Mutating a minibinder against a Streptomyces anti-sigma factor

The target is the anti-sigma regulatory factor (Ser/Thr protein kinase) from Streptomyces harbinensis.

Target sequence: MDAVCITADQHTVVWNLAARPQVIRRWRDTASAAVVELGAGEPVVQVVRLGVSELLTNVARHVEDPNCRLEISKVGPVLYVQVSDRSFEFPRIARVAPGWDTEGGRGLWLLRSQVSALGCTRTAVGKNVWFRCDRAARW

Starting binder: SLRRALAELADRYGGLGASPERVLQIIARLIMDAASDGKDPDSARSEIYEVLRESYGIRISREDFDELFRSIRERVENNEDFVLWKPR

The two are predicted to dock like this:
């Protein structure tokens, strides 16, 4: 079940989904198409593809309830991408590059280096992990 | 509590245009964002208010927003319920 919310004051696309490993590529491609429609250039599209893949993979691997919400918002010259899930366990991101045998940690570490901001907010039912891309308006 | 204050505002306005939890998350994110850019969040307060209304359709008076902003900023600065990972 997908939800899309576009208003005169808002450029936001929202999906409710179950983050299962088998569908992560599909959602990465869906998000990619959405940010292209929002006017993102190819470098930003690639960062969004990486970020969506990593955020959904973390839900699939570490959150018992796979139900989550993916939201992409264009705010002036930037894009925000966020995933809300139902686990209160905040992700850990190593200060140095994780080893090749460390599952799940390398993706967020890489993402942090490619986005202008990466954060997490606790919600009433879990958490919201988000990142910002700065180059929406110049793409 | 901050969530309860937002729920009471939602009742008073007949809805905020988004759930109380989403409004909290958006404001907190924008405060964290300003800080990550090296800006004083208080200097960005009016811009954040305009983003809420224009980009997210959030229905809230400037007076109620200013009170919420103060409370949310304090929680963000105390790293309570919020984490920012800076580049590098």
């Amino acid at each position: 079940m997908d939800a899309v919310c576009i208003t005169a004051d808002q450029h936001t696309v929202v999906w409710n989904l179950a983050a299962r490993p088998q569908v992560i590529r599909r959602w990465r491609d869906t998000a990619s198409a959405a940010v292209v429609e929002l006017g993102a250039g190819e470098p930003v599209v690639q960062v969004v593809r990486l970020g969506v893949s990593e955020l959904l993979t973390n839900v699939a691997r570490h959150v018992e309830d796979p139900n989550c919400r993916l939201e992409i918002s264009k705010v002036g010259p930037v894009l925000y991408v966020q995933v809300s899930d139902r686990s209160f366990e905040f992700p850990r991101i190593a200060r140095v590059a994780p080893g090749w045998d460390t599952e799940g940690g390398r993706g967020l570490w890489l993402l942090r280096s490619q986005v202008s901001a990466l954060g997490c907010t606790r919600t009433a039912v879990g958490k919201n992990v988000w990142f910002r891309c700065d180059r929406a308006a110049r793409w | 509590s901050l969530r309860r204050a937002l729920a009471e505002l939602a009742d008073r306005y007949g809805g905020l245009g988004a759930s109380p939890e989403r409004v909290l998350q958006i404001i907190a994110r924008l405060i964290m964002d300003a800080a990550s850019d090296g800006k004083d969040p208080d200097s960005a307060r009016s811009e954040i208010y305009e983003v809420l209304r224009e980009s997210y359709g959030i229905r809230i008076s400037r007076e109620d927003f200013d009170e919420l902003f103060r409370s949310i900023r304090e929680r963000v600065e105390n790293n309570e319920d919020f984490v920012l990972w800076k580049p590098r």

All structures here are predicted, and every effect on binding is computed from them rather than measured.

1. If S55R is made, the binder is predicted to bind the target about equally well. Ser55, on the binder's third helix, only grazes target Asp9, His11 and Val75. Arginine reaches further but still just skims target His11, Val75 and Gly76, while binder Tyr56 loses its contact with target Ser73. The new charge finds no salt-bridge partner, and the starting design remains the current lead.

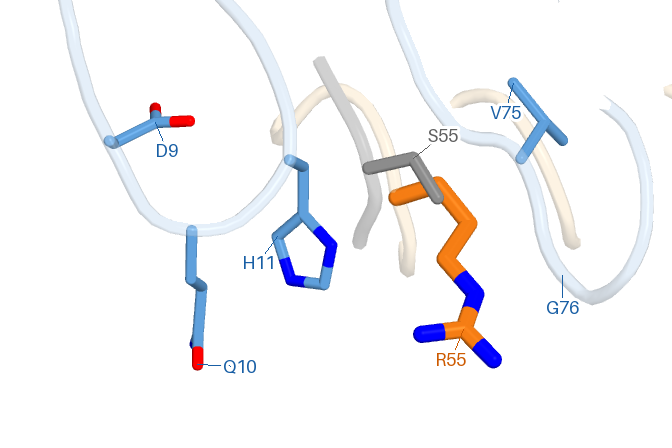
S55R, with the old side chain in gray, the new one in orange, and target residues including Asp9, His11 and Val75 in blue. Each close-up shows one of several predicted models, with close polar atoms joined by dashes; only those that persist from model to model count as bonds in the text.

2. The way I read the prediction, R3H is a non-event for binding. Arg3, on the binder's first helix, lies at the fringe of target Arg122, Thr123 and Ala124. The more compact histidine settles against Ala124, but that small contact apparently adds little, and the mutation is not kept.

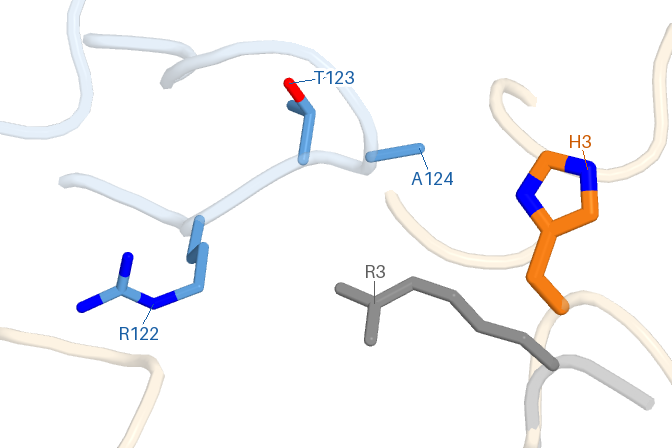
R3H beside target Arg122, Thr123 and Ala124.

3. With L84E, binding to the target drops, per the model. Leu84 sits on the binder's strand and rests against target Trp130; with glutamate there, the complex can no longer be placed with confidence. Leucine suits a broad aromatic surface, and I suspect a carboxylate pays too much for shedding water beside it. Leu84 stays.

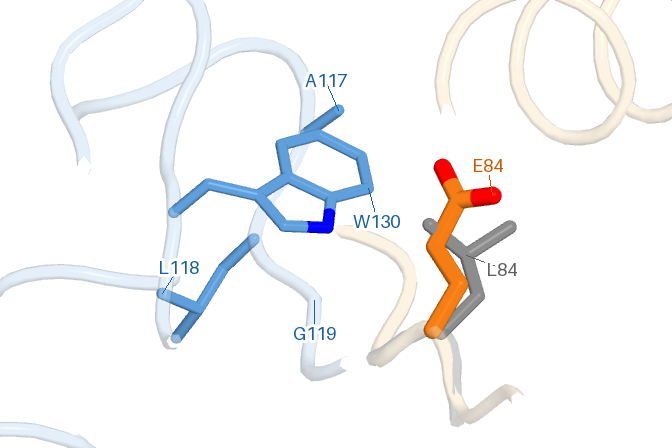
L84E with target Ala117, Leu118, Gly119 and Trp130.

4. If R22M is made, the binder is expected to bind worse. Arg22, on the binder's second helix, forms a salt bridge with target Glu71. Methionine offers a long, flexible side chain without the charge, and the mutant has no reliable binding mode. Loss of the ion pair is the likely cause, and the current lead keeps its arginine.

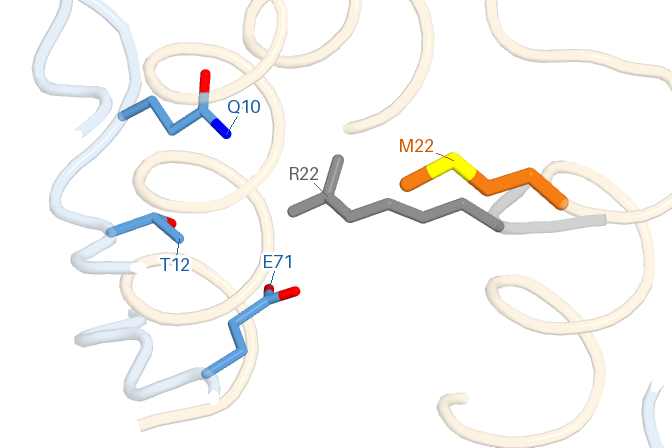
R22M laid onto the earlier design's pose, near target Gln10, Thr12 and Glu71.

5. As I see it, F82Y makes no real difference to predicted binding. Phe82, on the binder's strand, leans on target Thr121, and tyrosine does the same. The ring they share seems to supply the contact, with no evident job for the added hydroxyl. Phe82 is retained.

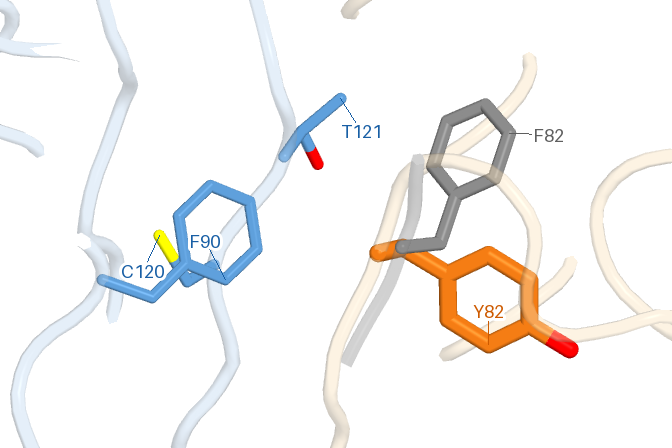
F82Y alongside target Phe90, Cys120 and Thr121.

6. Try Y56G, and modelled binding falls. Tyr56, on the binder's third helix, covers target Ser73 and Val75, whereas the glycine mutant yields no trustworthy arrangement of the two proteins. Glycine removes the whole packing surface and also tends to loosen a helix, so either effect could be responsible. The mutation is dropped.

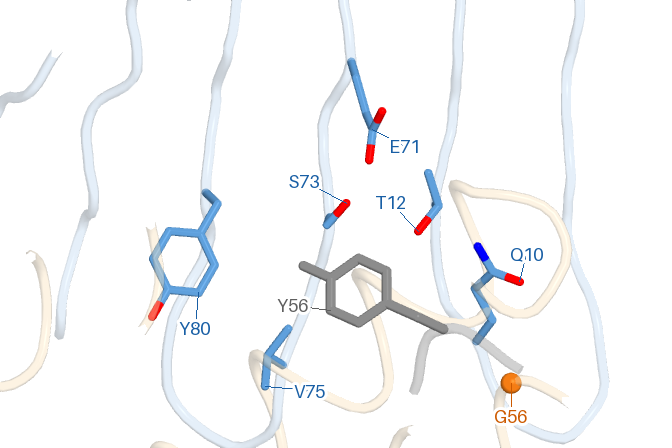
Y56G superposed on the earlier design's pose, with target residues including Ser73, Val75 and Tyr80.

7. If L30W is made, the prediction is for weaker binding. Leu30, on the binder's second helix, sits against target Tyr80. An indole might seem a natural partner for that ring, but the mutant's docking is uncertain. My inference is that a space suited to leucine cannot take something so large and rigid. Leu30 remains.

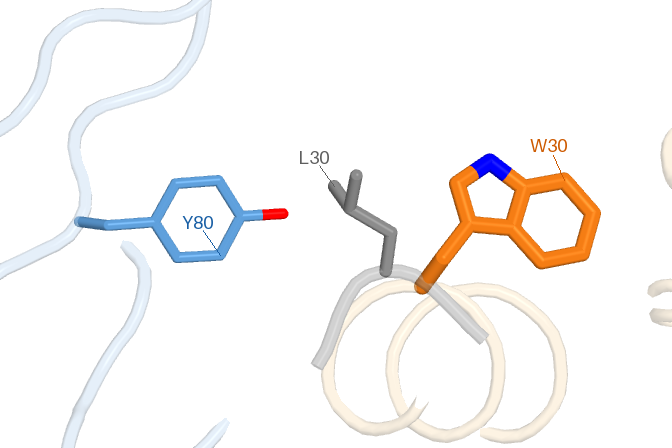
L30W next to target Tyr80.

8. To my eye, M32L is neutral for computed binding. Met32, on the binder's second helix, touches target Trp130, and leucine preserves that contact. This part of the tryptophan appears content with either a straight or a branched hydrophobic side chain of similar size. The current lead is unchanged.

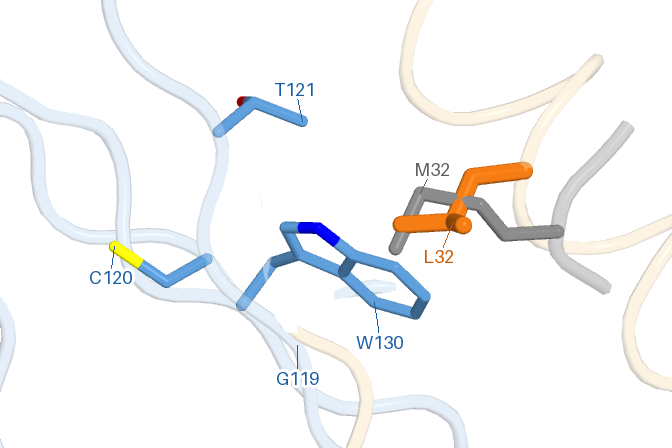
M32L with target Gly119, Cys120, Thr121 and Trp130.

9. With D37N, binding holds steady, per the model. Asp37, on the binder's second helix, makes a salt bridge with target Arg132, and the similarly shaped but neutral asparagine hydrogen-bonds to the same residue. The charge therefore seems dispensable here, though removing it gains nothing and Asp37 stays.

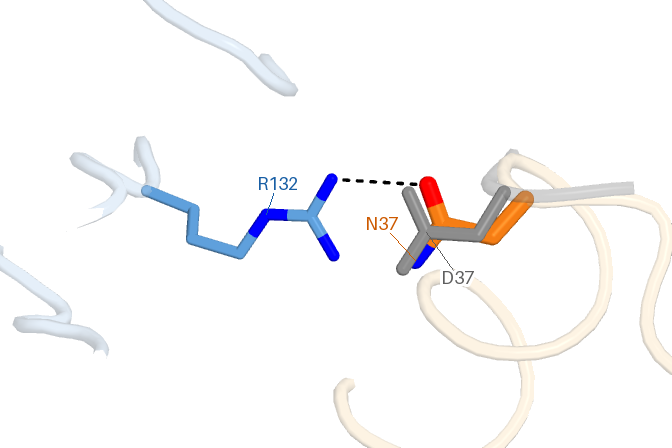
D37N facing target Arg132.

10. If D37G is made, the binder is expected to bind about as well as before. The salt bridge from binder Asp37 to target Arg132 disappears, and glycine makes no lasting contact in its place. Together with the asparagine mutant, this suggests the pair contributes little, perhaps because binder Asp33 also engages that arginine. Glycine is not adopted.

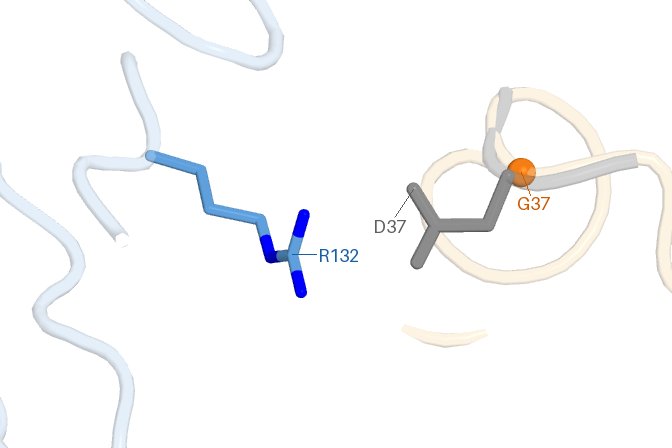
D37G near target Arg132.

11. My reading is that R88K leaves predicted binding where it was. Arg88, at the binder's C-terminus, only brushes target Arg112, and lysine has no persistent partner. A conservative swap on a loosely engaged tail probably has little to act on, and it is not carried forward.

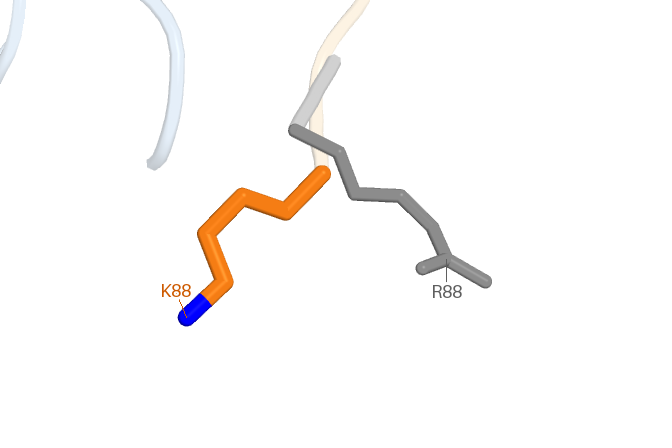
R88K, with no target residue close enough to be drawn.

12. Try D81V, and binding weakens in the model. Asp81, in the loop leading into the binder's strand, lies against target Arg122, pairing with it through both a salt bridge and a main-chain hydrogen bond. With valine, no convincing complex emerges. Valine cannot make the ion pair, and its branching may also disturb the backbone geometry, so the current lead keeps Asp81.

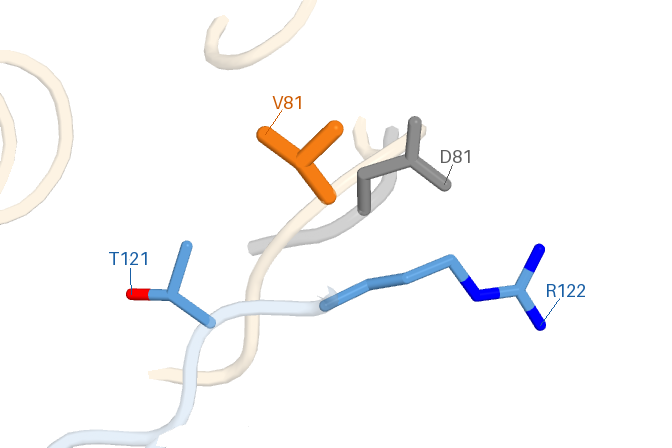
D81V beside target Thr121 and Arg122.

13. If L84D is made, the binder is predicted to bind worse. The leucine that meets target Trp130 gives way to a short, charged side chain, and the binder's placement becomes unreliable. Both acids have now fared poorly at this position, which points to a need for nonpolar contact; aspartate is also a poor strand former. Leucine is again retained.

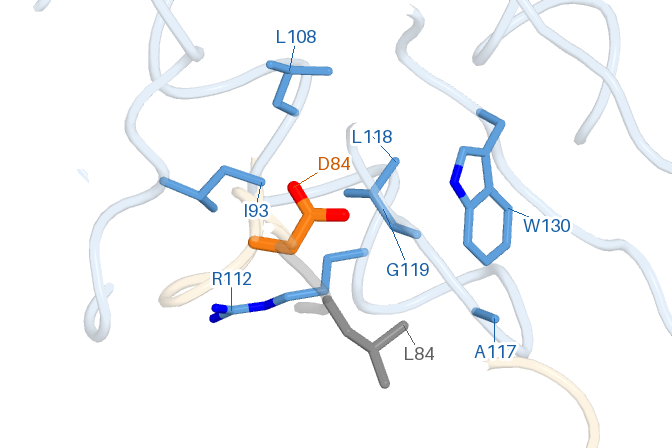
L84D laid onto the earlier design's pose, with target residues including Leu118, Gly119 and Trp130.

14. The way I see it, W85Y is a gain for predicted binding. Trp85, on the binder's strand, nestles among target Pro91, Ile93, Arg112, Leu118, Gly119 and Cys120, with a main-chain hydrogen bond to Leu118. Tyrosine gives up the Arg112 contact, keeps the rest, and adds a hydrogen bond to the backbone of target Pro91. The site seems to reward a ring that can both pack and present a hydroxyl to the target's loop. This mutant becomes the current lead.

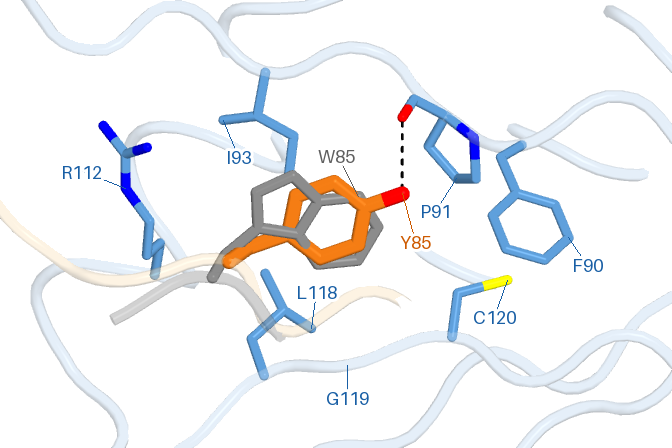
W85Y among target Pro91, Ile93, Arg112, Leu118, Gly119 and Cys120.

15. With R29M, binding rises, per the model. Arg29, on the binder's second helix, lies across target Tyr80 and Trp130 and hydrogen-bonds to target Gln82. Methionine loses that bond but packs against the same residues, plausibly fitting this aromatic patch without the cost of partly burying a charge. Hydrogen bonds also appear from binder Gln25 to target Ser84 and from the backbone of binder Ser55 to target Thr12, so the benefit may not be wholly local. R29M joins W85Y in the current lead.

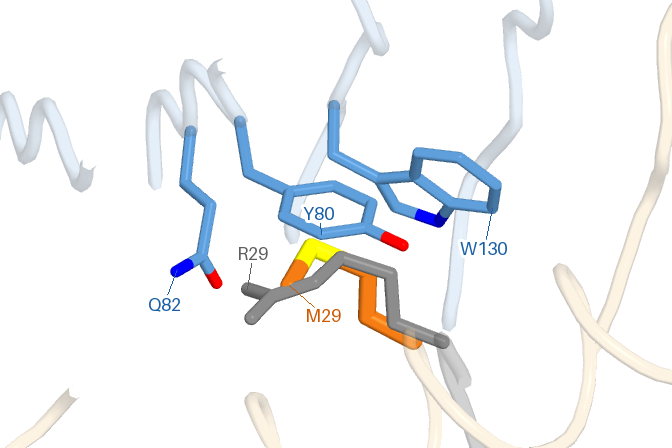
R29M with target Tyr80, Gln82 and Trp130.

16. If L16I is made, the binder is expected to bind about as well as the current lead. Leu16, in a binder loop, makes only glancing contact with target Thr7, and isoleucine makes none consistently. Moving the branch point seems immaterial so far out on the rim, and the mutation is left behind.

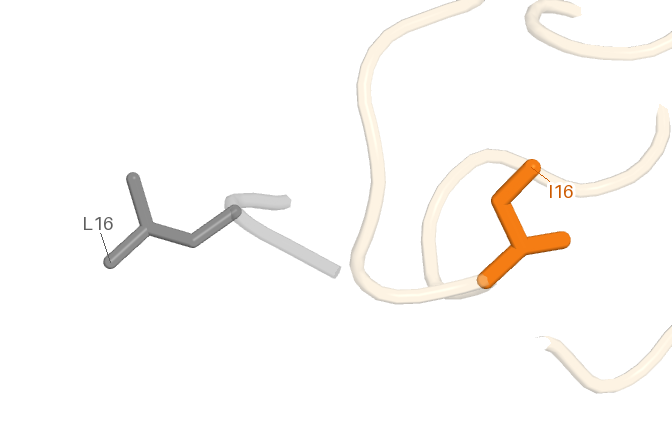
L16I, with the old binder laid onto the new pose and no target residue near enough to draw.

17. As I read the model, L16R does little for binding either way. The faint contact between binder Leu16 and target Thr7 goes, and arginine finds no stable partner despite its reach. With both a hydrophobic and a charged replacement tolerated, this position looks peripheral. Leu16 stays.

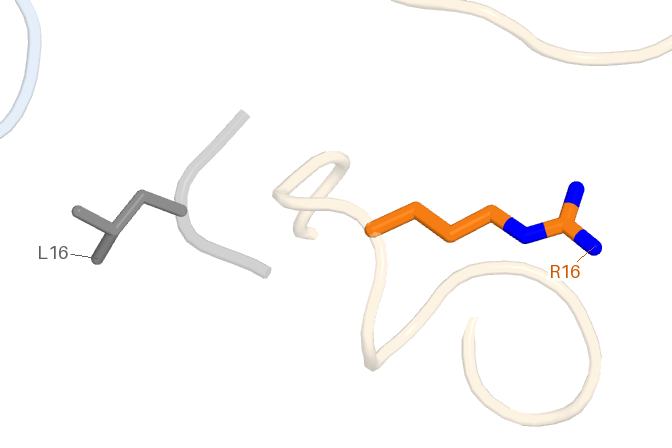
L16R, with the old binder superposed on the new pose and no target residue within drawing range.

18. Try D33S, and predicted binding rises sharply. Asp33, on the binder's second helix, contacts target Tyr80, Trp130 and Arg132, hydrogen-bonding to the tyrosine and forming a salt bridge with the arginine. Serine keeps the aromatic contacts and the bond to Tyr80, and trades the salt bridge for hydrogen bonds to Arg132 through its side chain and backbone. I infer that a small, neutral polar group sits more comfortably beside these rings than a carboxylate does. The gain comes even though binder Arg22 now approaches the like-charged target Arg69, and D33S is kept.

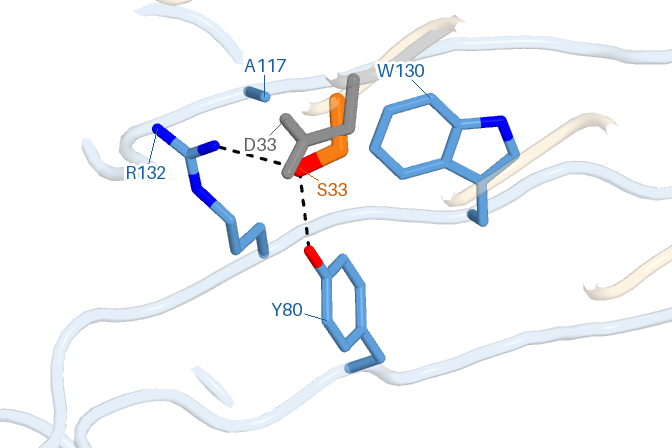
D33S with target Tyr80, Ala117, Trp130 and Arg132.

The best design overall is R29M/D33S/W85Y, which has a confidently modelled interface and is predicted to bind far better than the starting binder.

Final binder: SLRRALAELADRYGGLGASPERVLQIIAMLIMSAASDGKDPDSARSEIYEVLRESYGIRISREDFDELFRSIRERVENNEDFVLYKPR

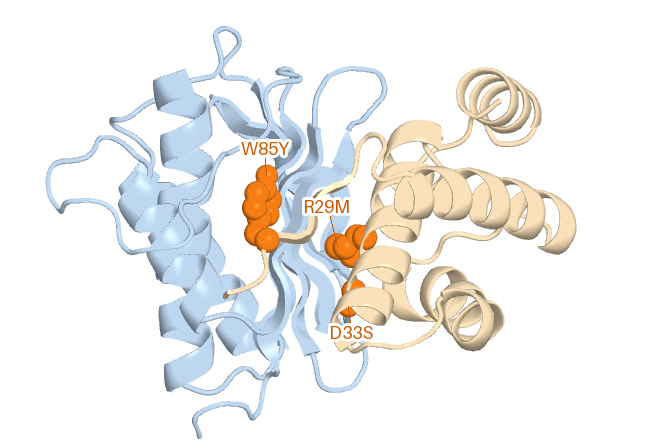
The whole final complex, with the target in pale blue, the binder in pale orange and the side chains of R29M/D33S/W85Y as orange spheres.

The predictions favor a binder that covers target Tyr80 and Trp130 with uncharged side chains of modest size. Binder Met29, Leu30, Met32 and Leu84 supply the hydrophobic surface, with leucine serving equally at position 32. Binder position 33 does best with a small polar residue, serine, that can hydrogen-bond to target Tyr80 and Arg132. Around this patch, the things to avoid are an acid at binder position 84 and the bulk of tryptophan at 30, and the original charged residues at 29 and 33 are better replaced.

They also favor a binder strand and its preceding loop paired, backbone to backbone, with target Leu118, Cys120 and Arg122, through binder Tyr85, Val83 and Asp81 respectively. Position 85 prefers tyrosine to tryptophan, probably because it adds a hydrogen bond to target Pro91, while position 82 accepts phenylalanine or tyrosine. On the binder's third helix, Tyr56 should keep its packing against target Ser73 and Val75.

Salt bridges need judging individually. Predicted binding suffers when binder Arg22 or Asp81, partners of target Glu71 and Arg122, is replaced by a hydrophobic residue, yet binder Asp37 can go without evident cost, at least while Asp33 is present. The mutations tried at binder positions 3, 16, 55 and 88 change little, so the predictions favor refining side chains already well seated against the target.